Reshaping a nanobody against a bacterial winged helix-turn-helix regulator

We began with a 120-residue nanobody, modelled with all three binding loops (CDRs) against a mostly helical surface of a bacterial winged helix-turn-helix transcriptional regulator. All structures and changes in binding came from computation, with nothing measured.

Target sequence: MKTRENNTPALTREALESAAHCLRTLAHPIRLQIVALLLSDELTVGDLASACQVTPAAASTHLGLMKDRGILRAERRGREVYYLVDETAVSGIIDCLRNRFGQK

Starting nanobody, numbered sequentially rather than by an antibody scheme: QVQLQESGGGLVQAGGSLRLSCAASGSIFSILTMGWYRQAPGKQRELVAHSFLGGTRKYADSVKGRFTISRDNAKNTVYLQMNSLKPEDTAVYYCNARVLVGLGGFEDYWGQGTQVTVSS

Computed backbone of the complex, before any changes:
């Protein structure tokens, strides 16, 4: 029986299911823009709503969804809530999308 | 395109005050932030302050408590109130507008710059 010798990580079924869940959660134009902005800056719900040209309520709904699914975490700072990217894969996903579809 | 027009620079004694103004025109509906950078001779351009459309303001540590940025979104104008000026604040001050492009990226537009000189 051969022992695995290469440096390429194998993807288990569990890992594939987790990756798919992350991608499904990110599969929305507004959520992609939110995470891309949060990788560069610490922004309030109001800042994100303005940048994405949506209402604060809509921005909050997207943020809550991504928090509930482990993409983001929330931090209270005074009277404001800040969201931070908590999923380590997000920066790589966003970089890939920028290279294929975007402008810097 | 975004065009930026600065005003308000000049010569002032240490401890004095100046107020800079910058008005944006052109494709202004896409502007994400407006703010101020400065560049002293032989140094790299550095952020002084910027203001997001949603109201968040950020300052360089060296100017906190002395400089105040404000933004009039109806006039697409940003102001920098500079108090307790020091000789090390001497620089060309550039208005900046950042436009959101693509996925979390941005493009910067710059004014021509206005000289601020603080004498001891």
């Amino acid at each position: 029986m051969k022992t695995r010798e290469n440096n390429t990580p194998a993807l288990t079924r569990e890992a594939l299911e987790s990756a798919a869940h992350c991608l499904r959660t990110l599969a929305h134009p507004i959520r992609l823009q939110i995470v891309a902005l949060l990788l560069s800056d610490e922004l309030t719900v109001g800042d994100l709503a303005s940048a994405c040209q949506v209402t604060p309520a809509a921005a909050s709904t997207h943020l809550g969804l991504m928090k509930d699914r482990g993409i983001l975490r929330a931090e209270r700072r005074g009277r404001e809530v800040y969201y931070l990217v908590d999923e380590t894969a997000v920066s790589g996903i966003i970089d890939c999308l920028r290279n294929r579809f975007g402008q810097k | 395109q975004v065009q930026l027009q600065e005003s308000g620079g000049g010569l002032v004694q240490a401890g004095g005050s100046l107020r800079l103004s910058c008005a944006a025109s052109g494709s202004i509906f896409s502007i994400l932030t407006m703010g101020w950078y400065r560049q002293a001779p032989g140094k790299q351009r550095e952020l002084v302050a910027h203001s997001f459309l949603g109201g968040t303001r950020k300052y360089a540590d060296s100017v906190k408590g002395r400089f105040t940025i404000s933004r009039d979104n109806a006039k697409n104008t940003v102001y920098l109130q500079m108090n307790s000026l020091k000789p090390e604040d001497t620089a060309v001050y550039y208005c900046n507008a950042r436009v959101l492009v693509g996925l979390g990226g941005f493009e910067d537009y710059w004014g021509q710059g206005t000289q601020v000189t603080v004498s001891s």

CDR3 laid Leu103 among the target's Leu32, Ala36, Ile94, Leu97 and Arg98, while its backbone hydrogen-bonded to the target's Gln33 and Arg98. CDR2 met the target's Asp41, Leu43, Asp47 and Ser50, and CDR1 reached its Ala51. Each variant was built from and compared with the leading design at the time, called the reference.

1. V101W and L103E changed CDR3, where Val101 had no lasting contact and Leu103 filled the target's hydrophobic patch around Ile94 and Leu97. The variant was a far poorer predicted binder and could not be placed reliably. Burying a carboxylate among nonpolar side chains was probably costly, though the bulky tryptophan may have contributed.

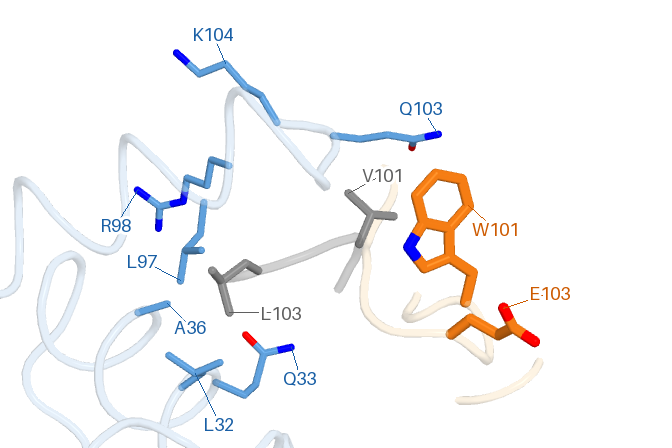
L103E and V101W, laid onto the reference pose near the target's Leu32, Gln33, Ala36, Leu97 and Arg98, with old side chains gray, new ones orange and target residues blue. The close-ups each come from a single predicted structure, whose polar contacts are dashed; some don't hold up in repeat predictions, and the text doesn't count them.

2. Next came G54N, K58R and V101F. Gly54 grazed the target's Gly46, Asp47 and Ser50, Lys58 formed a salt bridge with its Asp41, and Val101 had no regular partner. Together these were predicted to diminish binding greatly, and no trustworthy pose emerged. Arginine preserved the charge, so crowding at 54 or an aromatic ring at 101 seemed likelier causes.

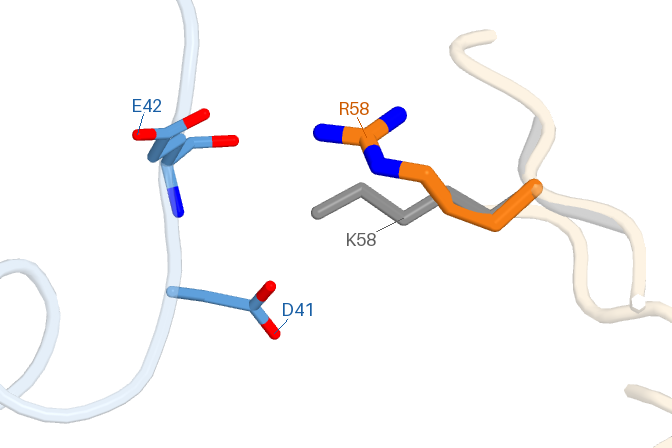
K58R, laid onto the reference pose beside the target's Asp41 and Glu42.

3. L100R and G104S replaced a leucine resting against the target's Gln33 and Ala51 and a glycine whose backbone hydrogen-bonded to that glutamine. This variant underperformed badly in silico, with no dependable placement. Arginine brought charge to a packing position, and serine may have restricted a turn that relied on glycine's flexibility.

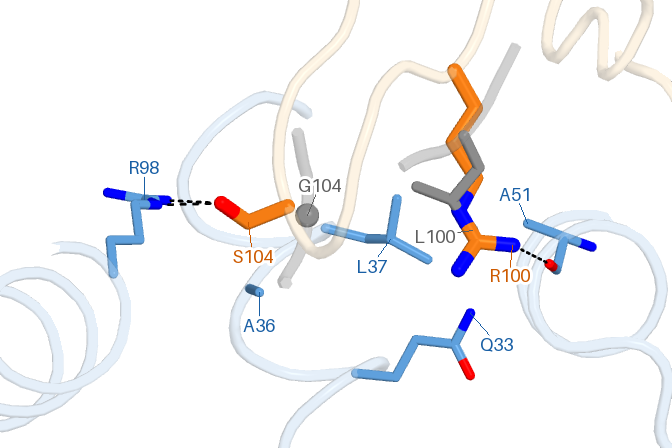
G104S and L100R near the target's Gln33, Ala36, Leu37, Ala51 and Arg98.

4. L32F enlarged a CDR1 residue touching the target's Ala51, and G105E added an acid at a CDR3 position with no persistent contact. The pair was expected to enhance affinity, and the variant became the reference. Phe32 reached the target's Leu37 and Leu43 as well as Ala51, while Glu105 lay against the target's Arg98 and formed a salt bridge with it. Broader nonpolar contact and the new charge pair plausibly outweighed the loss of the bridge from Lys58 to the target's Asp41.

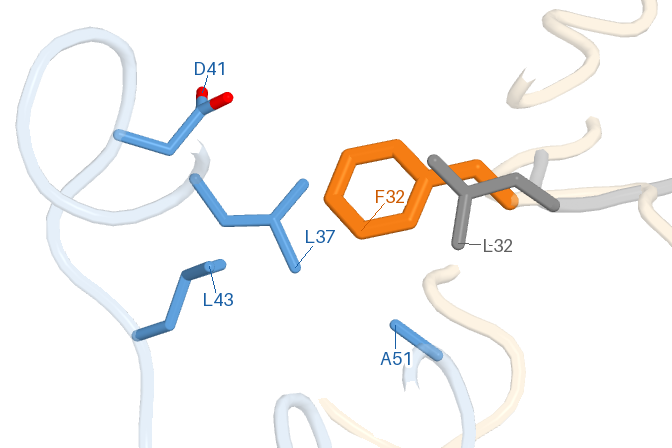
L32F among the target's Leu37, Asp41, Leu43 and Ala51.

5. F29S, F52L and K58R followed. Phe29 only brushed the target's Gln53, Phe52 leaned on its Leu43 and Asp47, and Lys58 now lacked a partner. The result was a far better predicted binder, and all three substitutions were carried forward. Arg58 bridged to the target's Asp41 and hydrogen-bonded to its Glu42 backbone, as arginine's broad guanidinium group allows. Of the other two, Leu52 kept only the Asp47 contact and Ser29 still skimmed Gln53. Leu100 also regained contact with the target's Ala51. Arginine offered the clearest explanation, but its share was not isolated.

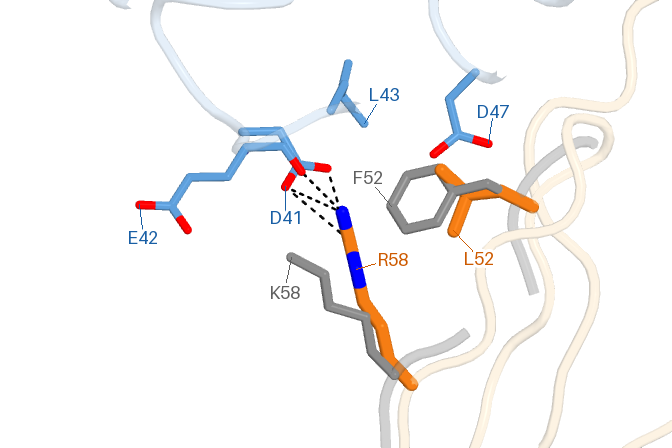
F52L and K58R beside the target's Asp41, Glu42, Leu43 and Asp47.

6. L103H and F106L altered the leucine in the target's hydrophobic patch and a phenylalanine lying against the target's Leu37. Predicted binding diminished sharply, and the pose was uncertain. Histidine's polar ring probably suited the patch poorly, and the smaller residue at 106 may have covered less of that target leucine.

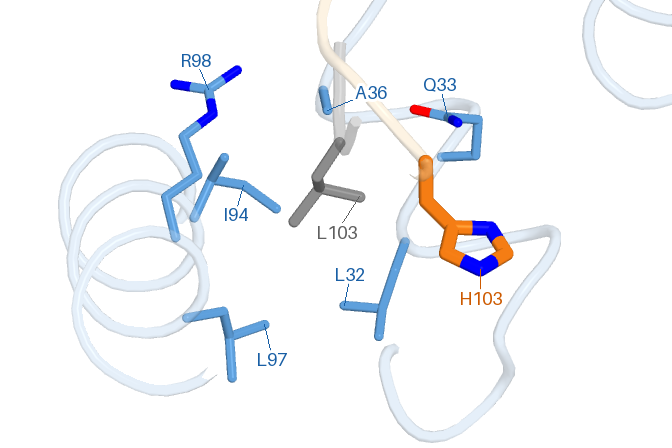
L103H, laid onto the reference pose among the target's Leu32, Gln33, Ala36, Ile94, Leu97 and Arg98.

7. With L100Q and E105W, we replaced the leucine touching the target's Gln33 and Ala51 and the glutamate paired with its Arg98. These were expected to reduce affinity severely, and no convincing complex was found. Tryptophan could not supply the salt bridge, and glutamine made a nonpolar contact polar. Either might have been responsible.

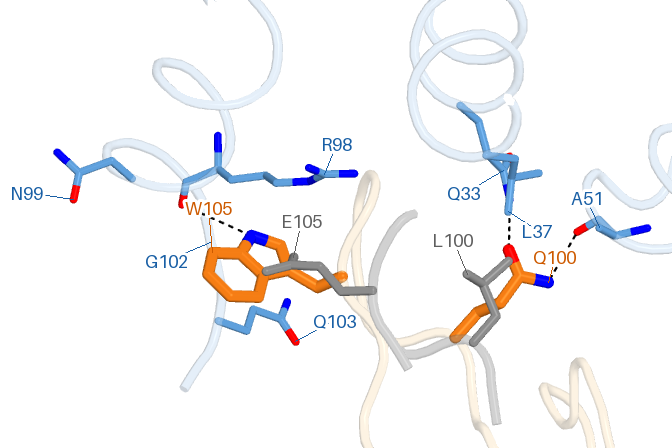
L100Q and E105W near the target's Gln33, Leu37, Ala51 and Arg98.

8. S29F restored the original phenylalanine where serine skimmed the target's Gln53, and E105D shortened the acid bridging to the target's Arg98. The variant underperformed by a wide margin in silico. Asp105 kept the salt bridge but no longer lay against the arginine, and Phe29 gained a backbone hydrogen bond to the target's Gln53. Glutamate's extra length may have mattered, although these contacts hardly explained so large a drop.

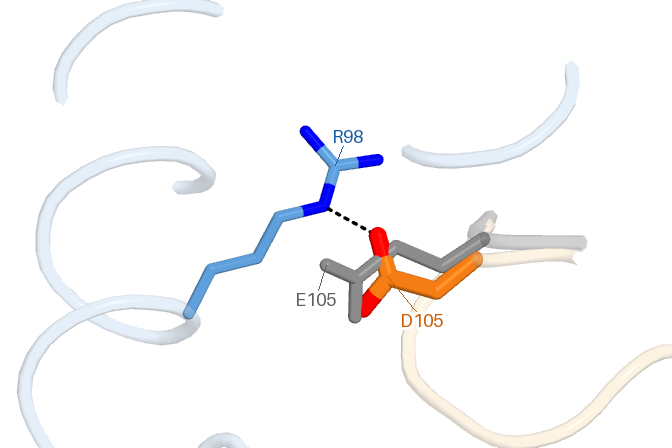
E105D beside the target's Arg98.

9. F32L reverted the ring then touching the target's Leu43 and Ala51, while L53F enlarged a leucine resting on its Ser50. This made a poorer predicted binder. The nanobody's Leu32 reached only the alanine, and Phe53 scarcely met the serine. Both positions lost packing, which suggested that an aromatic ring fitted at 32 more readily than at 53.

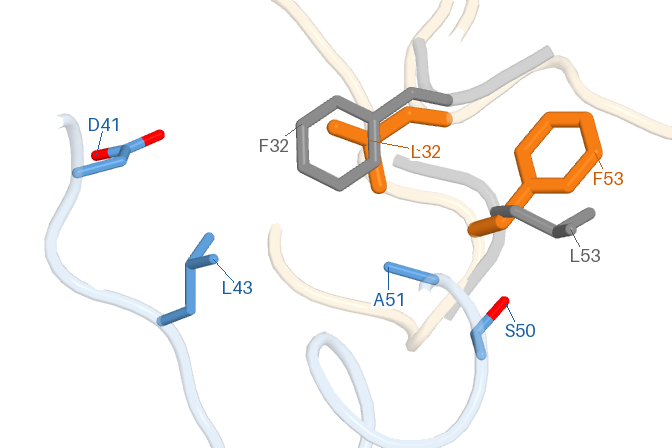
F32L and L53F near the target's Asp41, Leu43, Ser50 and Ala51.

10. F32I, T56G and L103I touched all three loops. Phe32 contacted the target's Leu43 and Ala51, Thr56 hydrogen-bonded to its Asp47, and Leu103 occupied its hydrophobic patch. The combination was predicted to diminish binding heavily and gave no reliable pose. It removed both a ring and a hydroxyl, so isoleucine at 103 could not be blamed alone, although its branching near the backbone may have fitted less well.

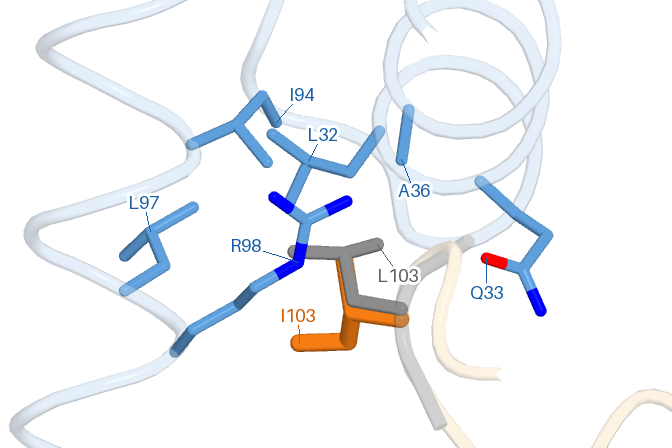
L103I among the target's Leu32, Gln33, Ala36, Ile94, Leu97 and Arg98.

11. L100S and G102S put serines in place of the leucine against the target's Gln33 and Ala51 and a glycine whose backbone bonded to that glutamine. A large reduction in affinity was expected, and the binding position was unresolved. Serine at 100 offered little nonpolar surface, while a side chain at 102 may have strained the loop.

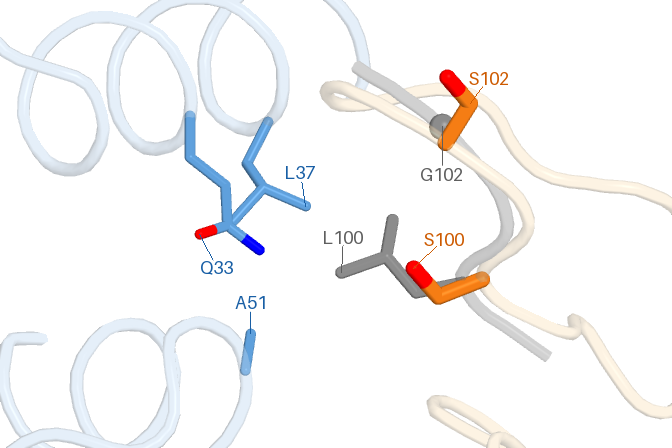
L100S and G102S near the target's Gln33, Leu37 and Ala51.

12. L52M, L103K and G104A replaced the residues touching, respectively, the target's Asp47, its hydrophobic patch and its Gln33. The variant was a much poorer predicted binder, and its pose shifted. Lys103 left the patch for the target's Gln33, Ala104 met the target's Ala36, Leu37 and Arg98, and Met52 added the target's Leu43. The nanobody's Arg58 switched its salt bridge from Asp41 to Glu42, and its own Arg98 took up Asp41, while Gly102 lost its bond to the target's Gln33. The new contacts apparently could not compensate for withdrawing leucine from the patch.

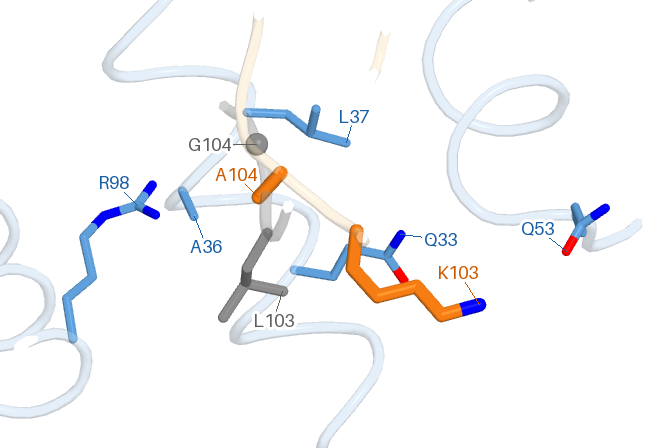
L103K and G104A near the target's Gln33, Ala36, Leu37 and Arg98, with the reference laid onto the variant's pose.

13. F32E and L100I changed two residues that shared the target's Ala51, with Phe32 also touching its Leu43 and Leu100 its Gln33. In silico, this pair underperformed markedly. Both new side chains retained only the alanine contact. Besides losing packing, the variant brought a negative charge near the target's Asp41, which may have been repulsive.

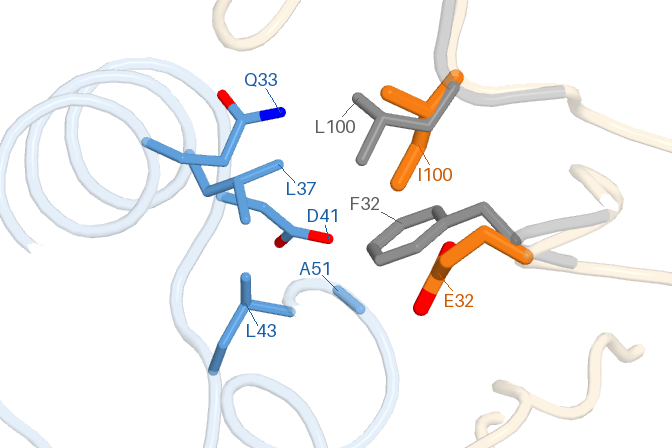
F32E and L100I near the target's Gln33, Leu37, Asp41, Leu43 and Ala51.

14. T56V and R58G altered CDR2, where Thr56 hydrogen-bonded to the target's Asp47 and Arg58 engaged its Asp41 and Glu42. They were predicted to diminish binding substantially. Neither new residue held a contact. Valine resembles threonine in shape but lacks the hydroxyl, and glycine has no side chain, so the loss probably reflected missing polar partners for this acidic stretch.

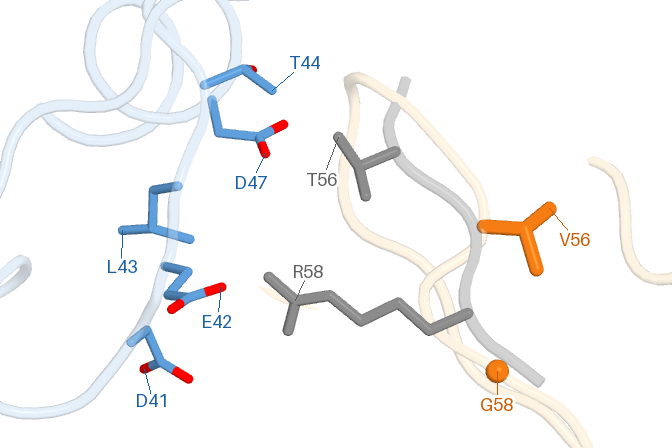
R58G and T56V beside the target's Asp41, Glu42, Leu43, Thr44 and Asp47.

15. L53I, G54P and G104M replaced the leucine on the target's Ser50, the glycine grazing its Gly46, Asp47 and Ser50, and the glycine bonded to its Gln33. The variant was a far poorer predicted binder, without a credible pose. Proline restricts the backbone and lacks an amide hydrogen, and methionine needs room, so the two glycine substitutions were the likelier causes.

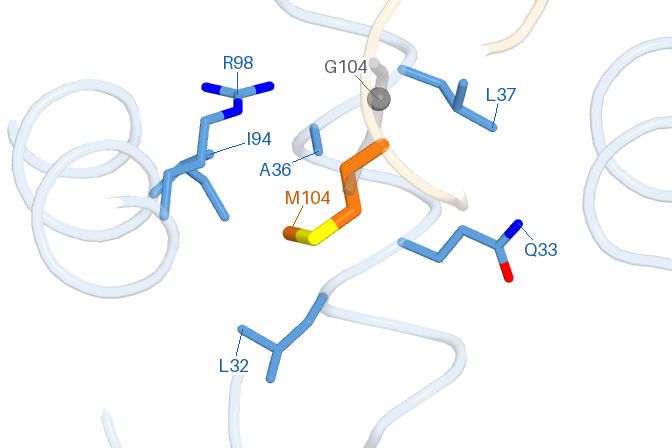
G104M near the target's Leu32, Gln33, Ala36, Leu37, Ile94 and Arg98.

16. S30I and L53I introduced isoleucines at a CDR1 position with no sustained contact and at the CDR2 position resting on the target's Ser50. This variant outperformed the reference in silico and replaced it. Ile30 lay against the target's Gln53, and Ile53 covered both its Ser50 and Ala51. The backbones of Gly54 and Gly55 gained hydrogen bonds to the target's Asp47, although Leu100 lost its Ala51 contact. Added packing and a better-seated CDR2 probably explained the gain.

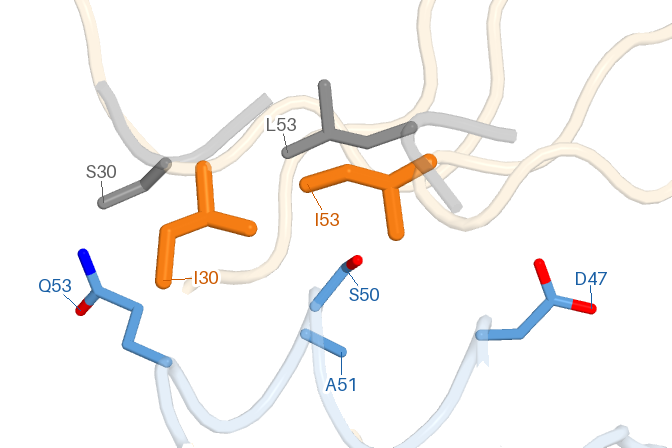
L53I and S30I near the target's Asp47, Ser50, Ala51 and Gln53.

That variant was the best overall, carrying F29S, S30I, L32F, F52L, L53I, K58R and G105E. It was a far better predicted binder than the starting nanobody, with a confidently modelled interface.

Final sequence: QVQLQESGGGLVQAGGSLRLSCAASGSISIIFTMGWYRQAPGKQRELVAHSLIGGTRRYADSVKGRFTISRDNAKNTVYLQMNSLKPEDTAVYYCNARVLVGLGEFEDYWGQGTQVTVSS

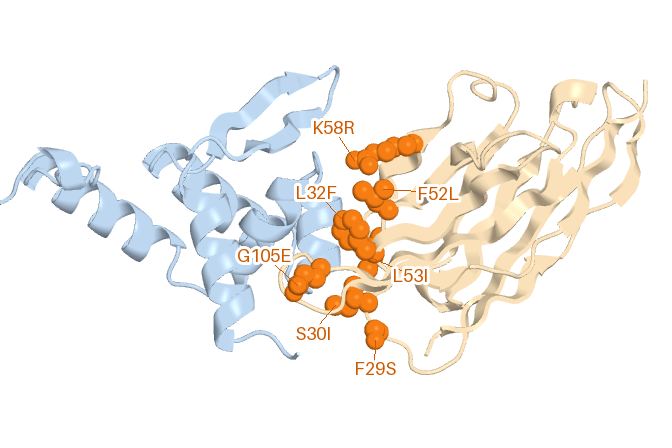
The final complex, with the target pale blue, the nanobody pale orange and side chains that differ from the start as orange spheres.

What did this target want? Because substitutions always came in groups, each preference remained an inference. In CDR3, the predictions favored leucine at 103 for the target's hydrophobic patch, flanked by glycines at 102 and 104 whose backbones bonded to the target's Gln33. They also favored glutamate at 105 for the target's Arg98 and phenylalanine at 106 for its Leu37. In CDR2, they favored arginine at 58 for the target's Asp41 and Glu42, with Leu52, Gly54, Gly55 and Thr56 gathered around its Asp47. Between these regions, they favored phenylalanine at 32 and isoleucines at 30 and 53, covering the target's Leu43, Ser50, Ala51 and Gln53.

The predictions argued against charged or polar residues at 103, side chains at 54, 102 or 104, aromatic rings at 101, a smaller or acidic residue at 32, a shorter acid at 105, and stripping the polar groups from 56 and 58. Every variant replacing Leu100 also fared much worse in silico, though that residue's role in the final pose was unclear. Overall, the predictions favored a leucine anchor in a glycine-rich loop, with nonpolar packing nearby and complementary charges on either side.